# Design review: a minibinder for phosphatidylglycerol/phosphatidylinositol transfer protein

Target sequence: MKLLSTTAAVLLLAAPLSASARSLDFFDFNQQSPISTADKAFPVAGDNPLTYCSDPSNNILQIDSVDLSPNPPQPGQTLTIVAKGTFREKVDEGSKVLLQVKYGLIRLINQEADLCEQIENVDLHCPLEKGKMTFTKDVELPKEIPPGKYSVLADVYTEDKRKITCLEANDIVFNR

Starting binder: SNPSSAIVAALFPIFLYLFFGSKGGKKLRKIEKNVLEKLEKANPGDPEIIELFKKFFESLLKLQ

Modelled complex:
Amino acid sequence: MKLLSTTAAVLLLAAPLSASARSLDFFDFNQQSPISTADKAFPVAGDNPLTYCSDPSNNILQIDSVDLSPNPPQPGQTLTIVAKGTFREKVDEGSKVLLQVKYGLIRLINQEADLCEQIENVDLHCPLEKGKMTFTKDVELPKEIPPGKYSVLADVYTEDKRKITCLEANDIVFNR
Amino acid sequence: SNPSSAIVAALFPIFLYLFFGSKGGKKLRKIEKNVLEKLEKANPGDPEIIELFKKFFESLLKLQ
Repeated sequence: MKLLSTTAAVLLLAAPLSASARSLDFFDFNQQSPISTADKAFPVAGDNPLTYCSDPSNNILQIDSVDLSPNPPQPGQTLTIVAKGTFREKVDEGSKVLLQVKYGLIRLINQEADLCEQIENVDLHCPLEKGKMTFTKDVELPKEIPPGKYSVLADVYTEDKRKITCLEANDIVFNR
Repeated sequence: SNPSSAIVAALFPIFLYLFFGSKGGKKLRKIEKNVLEKLEKANPGDPEIIELFKKFFESLLKLQ
């Protein structure tokens, strides 16, 4: 099977700007103006390709912005990530991340991991305190990235399954 | 298109580094094995995609 895929997700951190309500304005008018699909899309604010998986208004983590520099990121170069957000409550041990990565139709990764263990990889430590947080990290990117179509989802939740955040990027094509 | 494709292509390795990059690279090697096995099962007779992902993981491991 030969597939084209593109993948993204970097966790965390920007608030939505454009979540318009889902109202259908009604009908029908005829000009039959298209219903704004922005009512159903939840972009992550800042200079990034992320969207929320669903309405983020009740998420424990309220993301103000996620900004990538350079934008677009360049293979083989350092990428600086600046993310800003607010935790509505402390996030502690027991929280989980479900990570899914698809290349074309092939699910390469479908794994639940311990959140507090994983954030050590970016020099963060639990507990993540209630309140404002700014996260800055420089990441070196590999030069080799297989071309294709990728989809990535990261679902982050507490031990009792309350949503911290859920971020995704779907059907993104990388051509080189 | 231009900006979206480049951003996503960079985020996949970052995402793998964030979630599976531990000191010593042992987790990343395990992820590599699992990914390559899934690609081989899904793409019988397509060794080119396997080689592309091998090169990707070697490049990612050198950054560890």

All structures and binding effects described here were computed, and none was measured in an experiment.

## Helix 1 and its flanking helices

In trial 1, A6→L, V8→I, F15→L and S59→E were predicted to improve binding. L6 extended from target P72 to P75 and F174, while I8 exchanged target Y150 for P49 and A169. The smaller L15 kept target L99 and V152 but gave up V101 and A154, and E59 preserved the hydrogen bond to the target's K143 backbone. All four entered the running best, their separate contributions unknown.

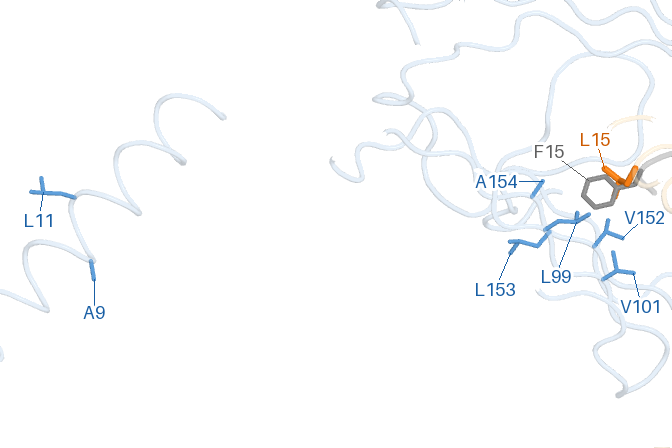
F15→L is shown with the old side chain gray, the new one orange and target residues, including L99, V101, V152 and A154, blue. Here and below, any dashes link polar atoms that lie close in one sampled model; the description keeps to bonds found in a majority of the models.

Predicted affinity following P3→K, I8→R, F53→L and L63→Y in trial 2 turned out far lower. The variant could not be placed reliably. P3 had rested on target P72, and I8 on target P49, A169 and I172, so the new charges may have suited these nonpolar surfaces poorly.

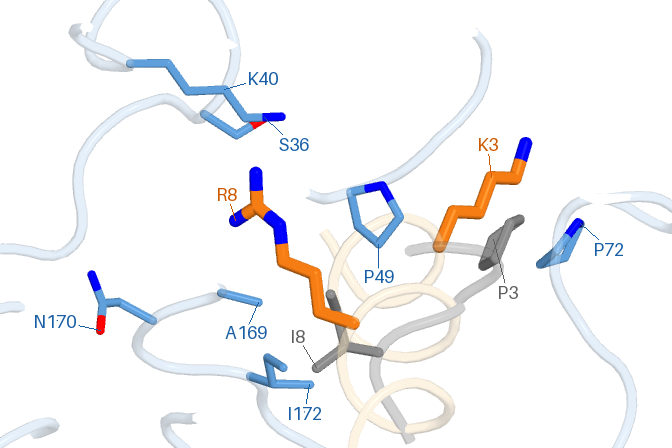
I8→R and P3→K are shown with target P49, P72, A169 and I172.

Trial 3 modified the binder through P13→L and L39→R, and its computed affinity fell steeply. No dependable complex emerged. P13 had touched target P142 and L39 had touched target L108, where a charged arginine would plausibly be a poor replacement.

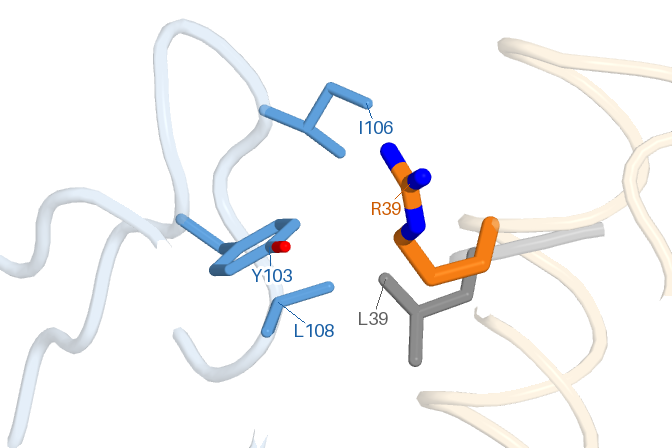
L39→R appears beside target Y103, I106 and L108.

In trial 4, S5→G and I7→S were predicted to improve binding greatly. S7 kept isoleucine's contact with target P49, gave up L68 and P73, and formed a hydrogen bond to target N71. Position 5 left target F174 and only grazed D171, while binder I8 traded target I172 for Y150, N170 and D171. Smaller side chains may have let the helix settle better, though neither was tested alone. Both joined the running best.

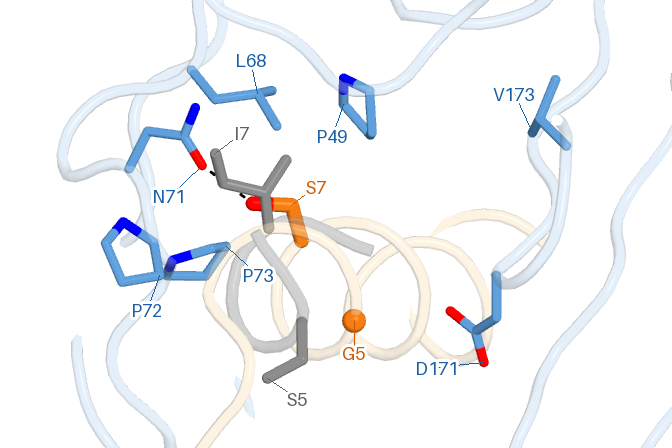
I7→S and S5→G are shown with target P49, N71, P73 and D171.

## The middle of helix 1 and the target's strands

Modelled affinity following A9→V, F20→Y, K27→E and L60→R in trial 5 was far lower. The binder sat differently: position 9 moved from target Y150 to P49 and L50, and position 20 from target I109 and Q111 to Q118. R60 lost leucine's contact with target P142, while position 27 had no stable partner in either design.

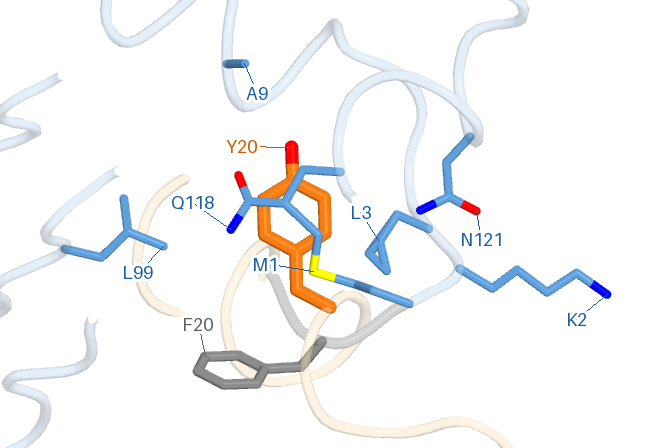
F20→Y is drawn with target L99, Q118 and N121.

Trial 6 introduced F20→Y and L63→Q, and predicted affinity held roughly steady. Y20 exchanged target I109 for L99 and hydrogen-bonded to Q111, while Q63 kept target E140 but lost P142. Tyrosine therefore seemed tolerable and unlikely to explain trial 5 alone. Neither substitution was carried forward.

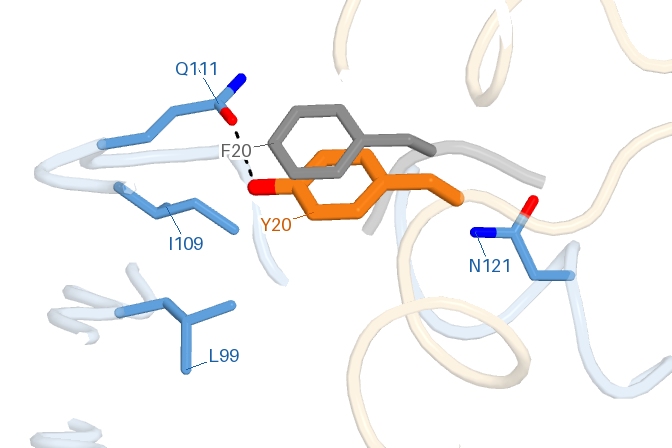
F20→Y is shown among target L99, I109, Q111 and N121.

In trial 7, I14→F and F19→I were predicted to impair binding severely. I14 had lain against target L79 and I81, and F19 against target V97, L99, A113 and Q118. The binder shifted, taking F14 to target V101 and I109 and leaving I19 with little contact. Although both positions stayed hydrophobic, moving the bulky ring apparently spoiled the fit.

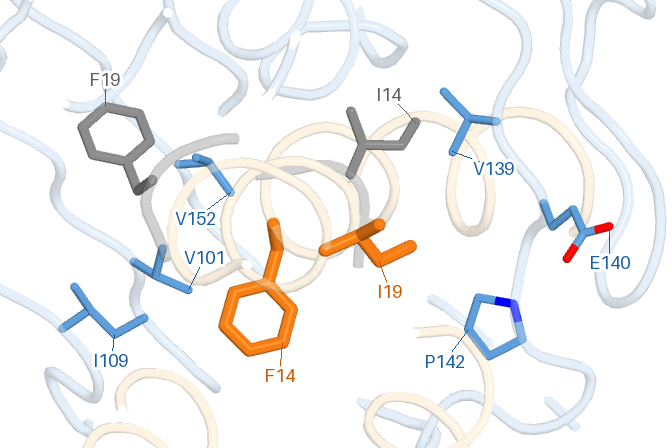
I14→F and F19→I appear with target V101, I109, V139 and E140, the old binder overlaid on the new pose.

Computed affinity following L6→K, F12→L, L15→M and L18→R in trial 8 turned out much lower. In a shifted pose, K6 lost target P72 and P75, L12 lost target L108, and M15 lost target V152. Position 18 no longer made its backbone hydrogen bond to target N121. Replacing two leucines with charged residues may have contributed.

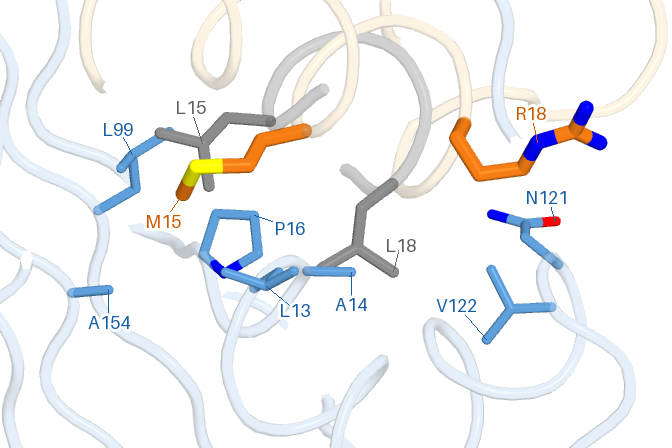
L18→R and L15→M are shown with target L99, N121, V122 and A154.

Trial 9 changed the binder through A10→V and K27→Q, and its expected affinity dropped sharply. Where alanine had met only target P73, valine also reached P75, L141 and I145, but binder S7 lost its hydrogen bond to target N71. Position 27 still made no lasting contact, so crowding by valine was a plausible, unproven cause.

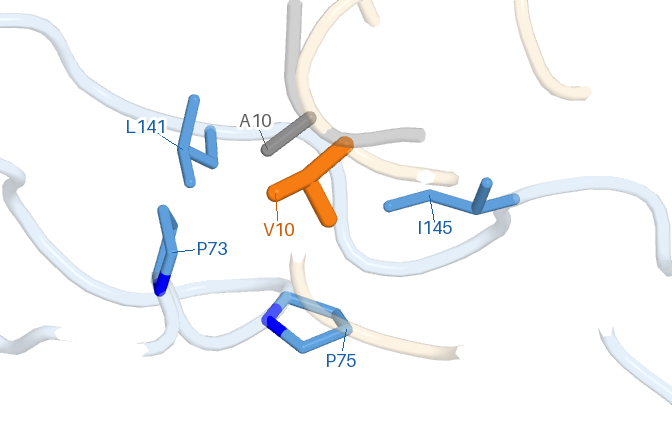
A10→V is drawn among target P73, P75, L141 and I145.

## The surface around target L108 and P146

In trial 10, L52→K and F53→I were predicted to weaken binding greatly. The variant had no trustworthy pose. L52 had covered target P146 and P147, and F53 had spanned target Y103, L108 and P146, a patch that probably suited leucine and a broad ring better than a charge and a smaller branched group.

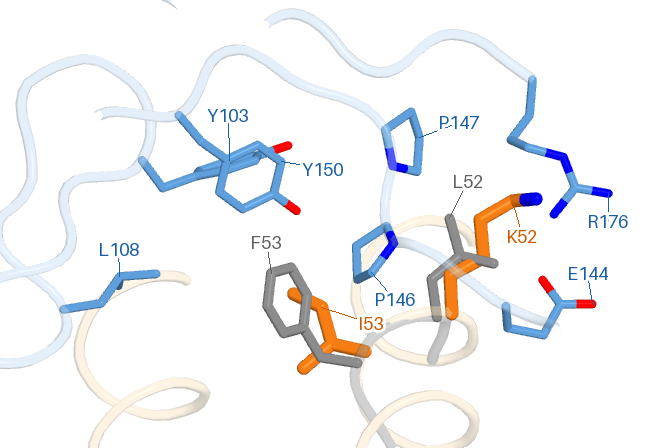
L52→K and F53→I appear with target Y103, L108, P146 and P147.

Predicted affinity following F12→Y, F19→L, K38→Y and L39→F in trial 11 was far lower. Binder F12, K38 and L39 had all converged on target L108, so three bulkier replacements may have crowded it, but the new placement was too uncertain to tell.

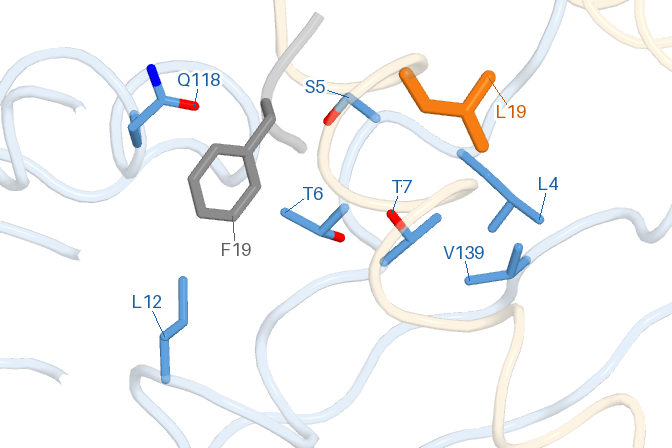
F19→L is shown near target T7, Q118 and V139, with the variant overlaid on the earlier design's pose.

## Along the binding face of helix 1

Trial 12 brought in L6→E, P13→V, F19→W and Q64→T, and modelled affinity fell heavily. As the binder shifted, E6 only grazed target P72, V13 left target P142, and W19 lost phenylalanine's site around target V97 and L99. Position 64 remained without a steady partner. Tryptophan may have been too large, although its effect was not isolated.

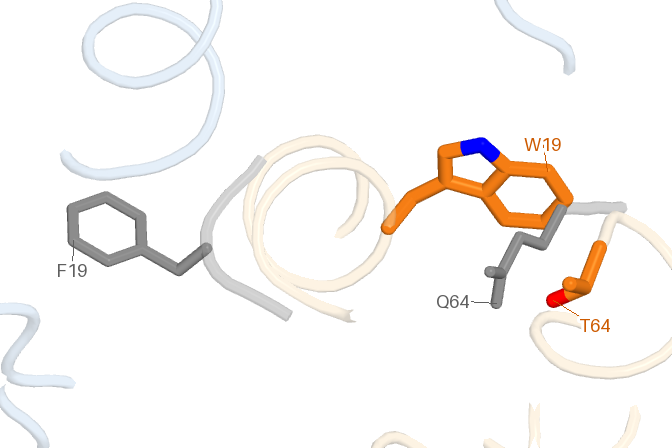
F19→W and Q64→T are shown with the old binder overlaid on the new pose and no target residue near enough to draw.

In trial 13, I14→F and L63→Q were predicted to impair binding greatly. The pose moved, F14 kept target I81 but exchanged L79 for V139, and Q63 lost target P142 and scarcely reached E140. Because L63→Q had been tolerated in trial 6, the ring at position 14 was the likelier cause.

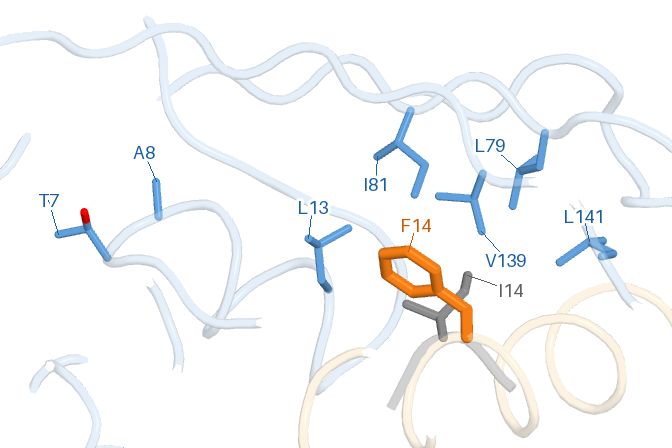
I14→F appears with target L79, I81, V139 and L141.

Computed affinity following P3→M, L6→K, F19→M and L39→M in trial 14 turned out far lower. M3 retained target P72, and M39 added target Y103 and I106. However, K6 lost both target prolines, M19 left the site around target L99, and binder F20 lost target I109 and Q111. These losses apparently outweighed the gains, which included a hydrogen bond from M19's backbone to target N121.

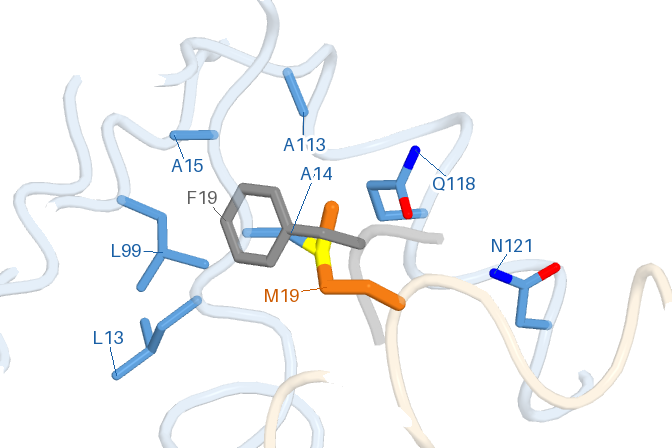
F19→M is drawn with target A14, L99, A113, Q118 and N121.

Trial 15 modified the binder through G5→A, I8→V, I14→F and I31→L, and its predicted affinity fell. A5 gained target F174 and L31 rested more fully on target I109, but V8 traded target Y150, N170 and D171 for I172. F14 again exchanged target L79 for V139, and binder S7 lost its bond to target N71. The arrangement reached in trial 4 seemed partly undone.

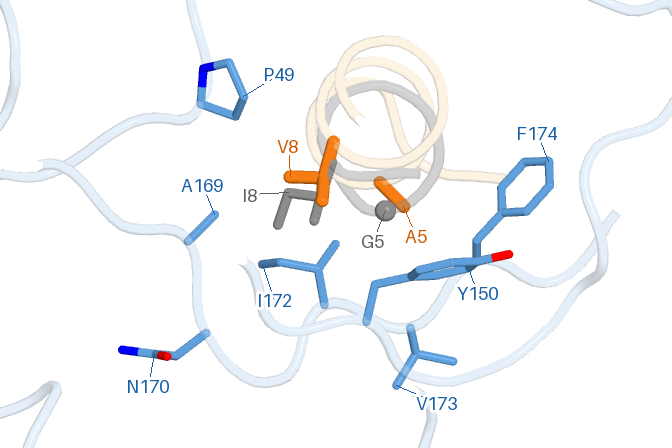
I8→V and G5→A are shown with target P49, Y150, A169, I172 and F174.

In trial 16, G5→D, L18→F, A42→L and Q64→E were predicted to weaken binding severely. G5 had lain near target D171, which could repel an aspartate, and A42 had met target I106, where leucine might not fit. Without a reliable pose, both explanations remained conjecture.

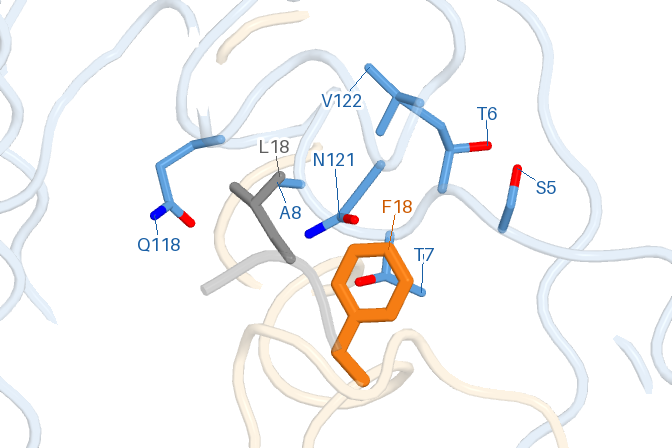
L18→F appears near target Q118, N121 and V122, with the variant overlaid on the earlier design's pose.

Modelled affinity following L15→M and F20→E in trial 17 was much lower. The binder shifted, M15 lost target L99 and V152, and E20 left target I109 and Q111 to brush N121. Since tyrosine had been tolerated at position 20, that site seemed to prefer a ring to a charge, though M15 could also have been responsible.

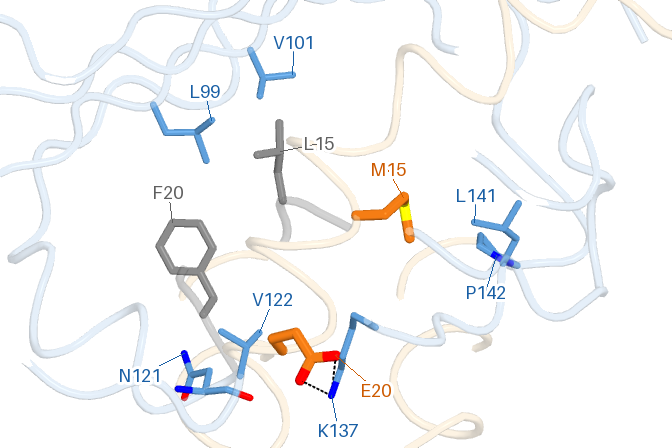
L15→M and F20→E are drawn with target L99, V101, N121 and V122.

Trial 18 introduced S4→I, A10→V, F20→Y and F53→S, and expected affinity fell steeply. The binder's placement could not be settled. Serine removed the ring that had spanned target Y103, L108 and P146, and V10 may again have crowded target P73, but no single cause could be assigned.

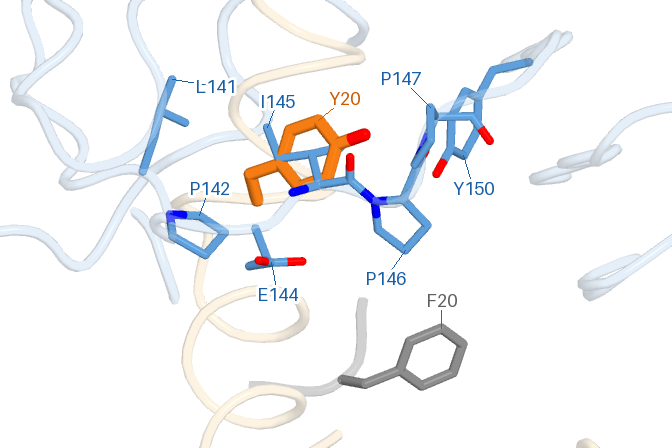
F20→Y is shown near target P142, I145, P146 and Y150, with the variant overlaid on the earlier design's pose.

## The whole interface

The best design overall came from trial 4 and carried S5→G, A6→L, I7→S, V8→I, F15→L and S59→E. It was predicted to bind far better than the starting binder, through a confidently modelled interface.

Final binder: SNPSGLSIAALFPILLYLFFGSKGGKKLRKIEKNVLEKLEKANPGDPEIIELFKKFFEELLKLQ

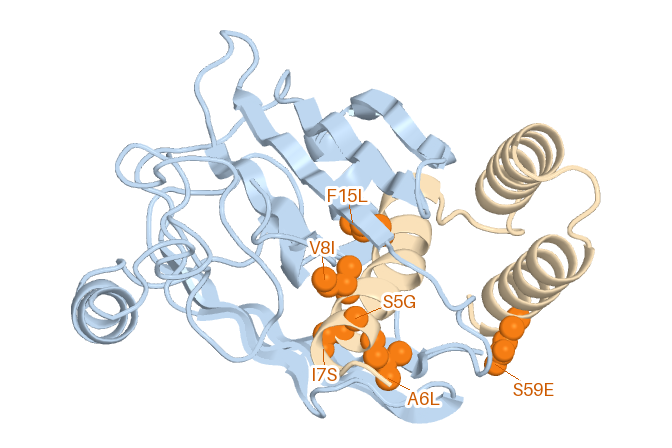
The final complex is shown with the target pale blue, the binder pale orange and side chains that differ from the start as orange spheres.

The predictions favored a largely hydrophobic helix 1 with small residues at G5, S7 and A10, the serine hydrogen-bonding to target N71. Aliphatic side chains carried much of this face: L6 on target P72 and P75, I8 on target P49 and Y150, I14 on target L79 and I81, and L15 on target L99 and V152. Aromatic F12, F19 and F20 covered the target strands around L99, V101 and I109, with tyrosine apparently acceptable at position 20.

On the other helices, the favored design kept L39 against target L108, nonpolar L52, F53 and F56 around target P146, and a hydrogen bond from E59 to the target's K143 backbone. The predictions argued against charges at the nonpolar contacts, extra bulk at binder positions 10 and 14, and replacement of binder F19 or F53. These preferences were inferred from combined substitutions, but together they favored side chains sized to preserve the pose over those that merely added contacts.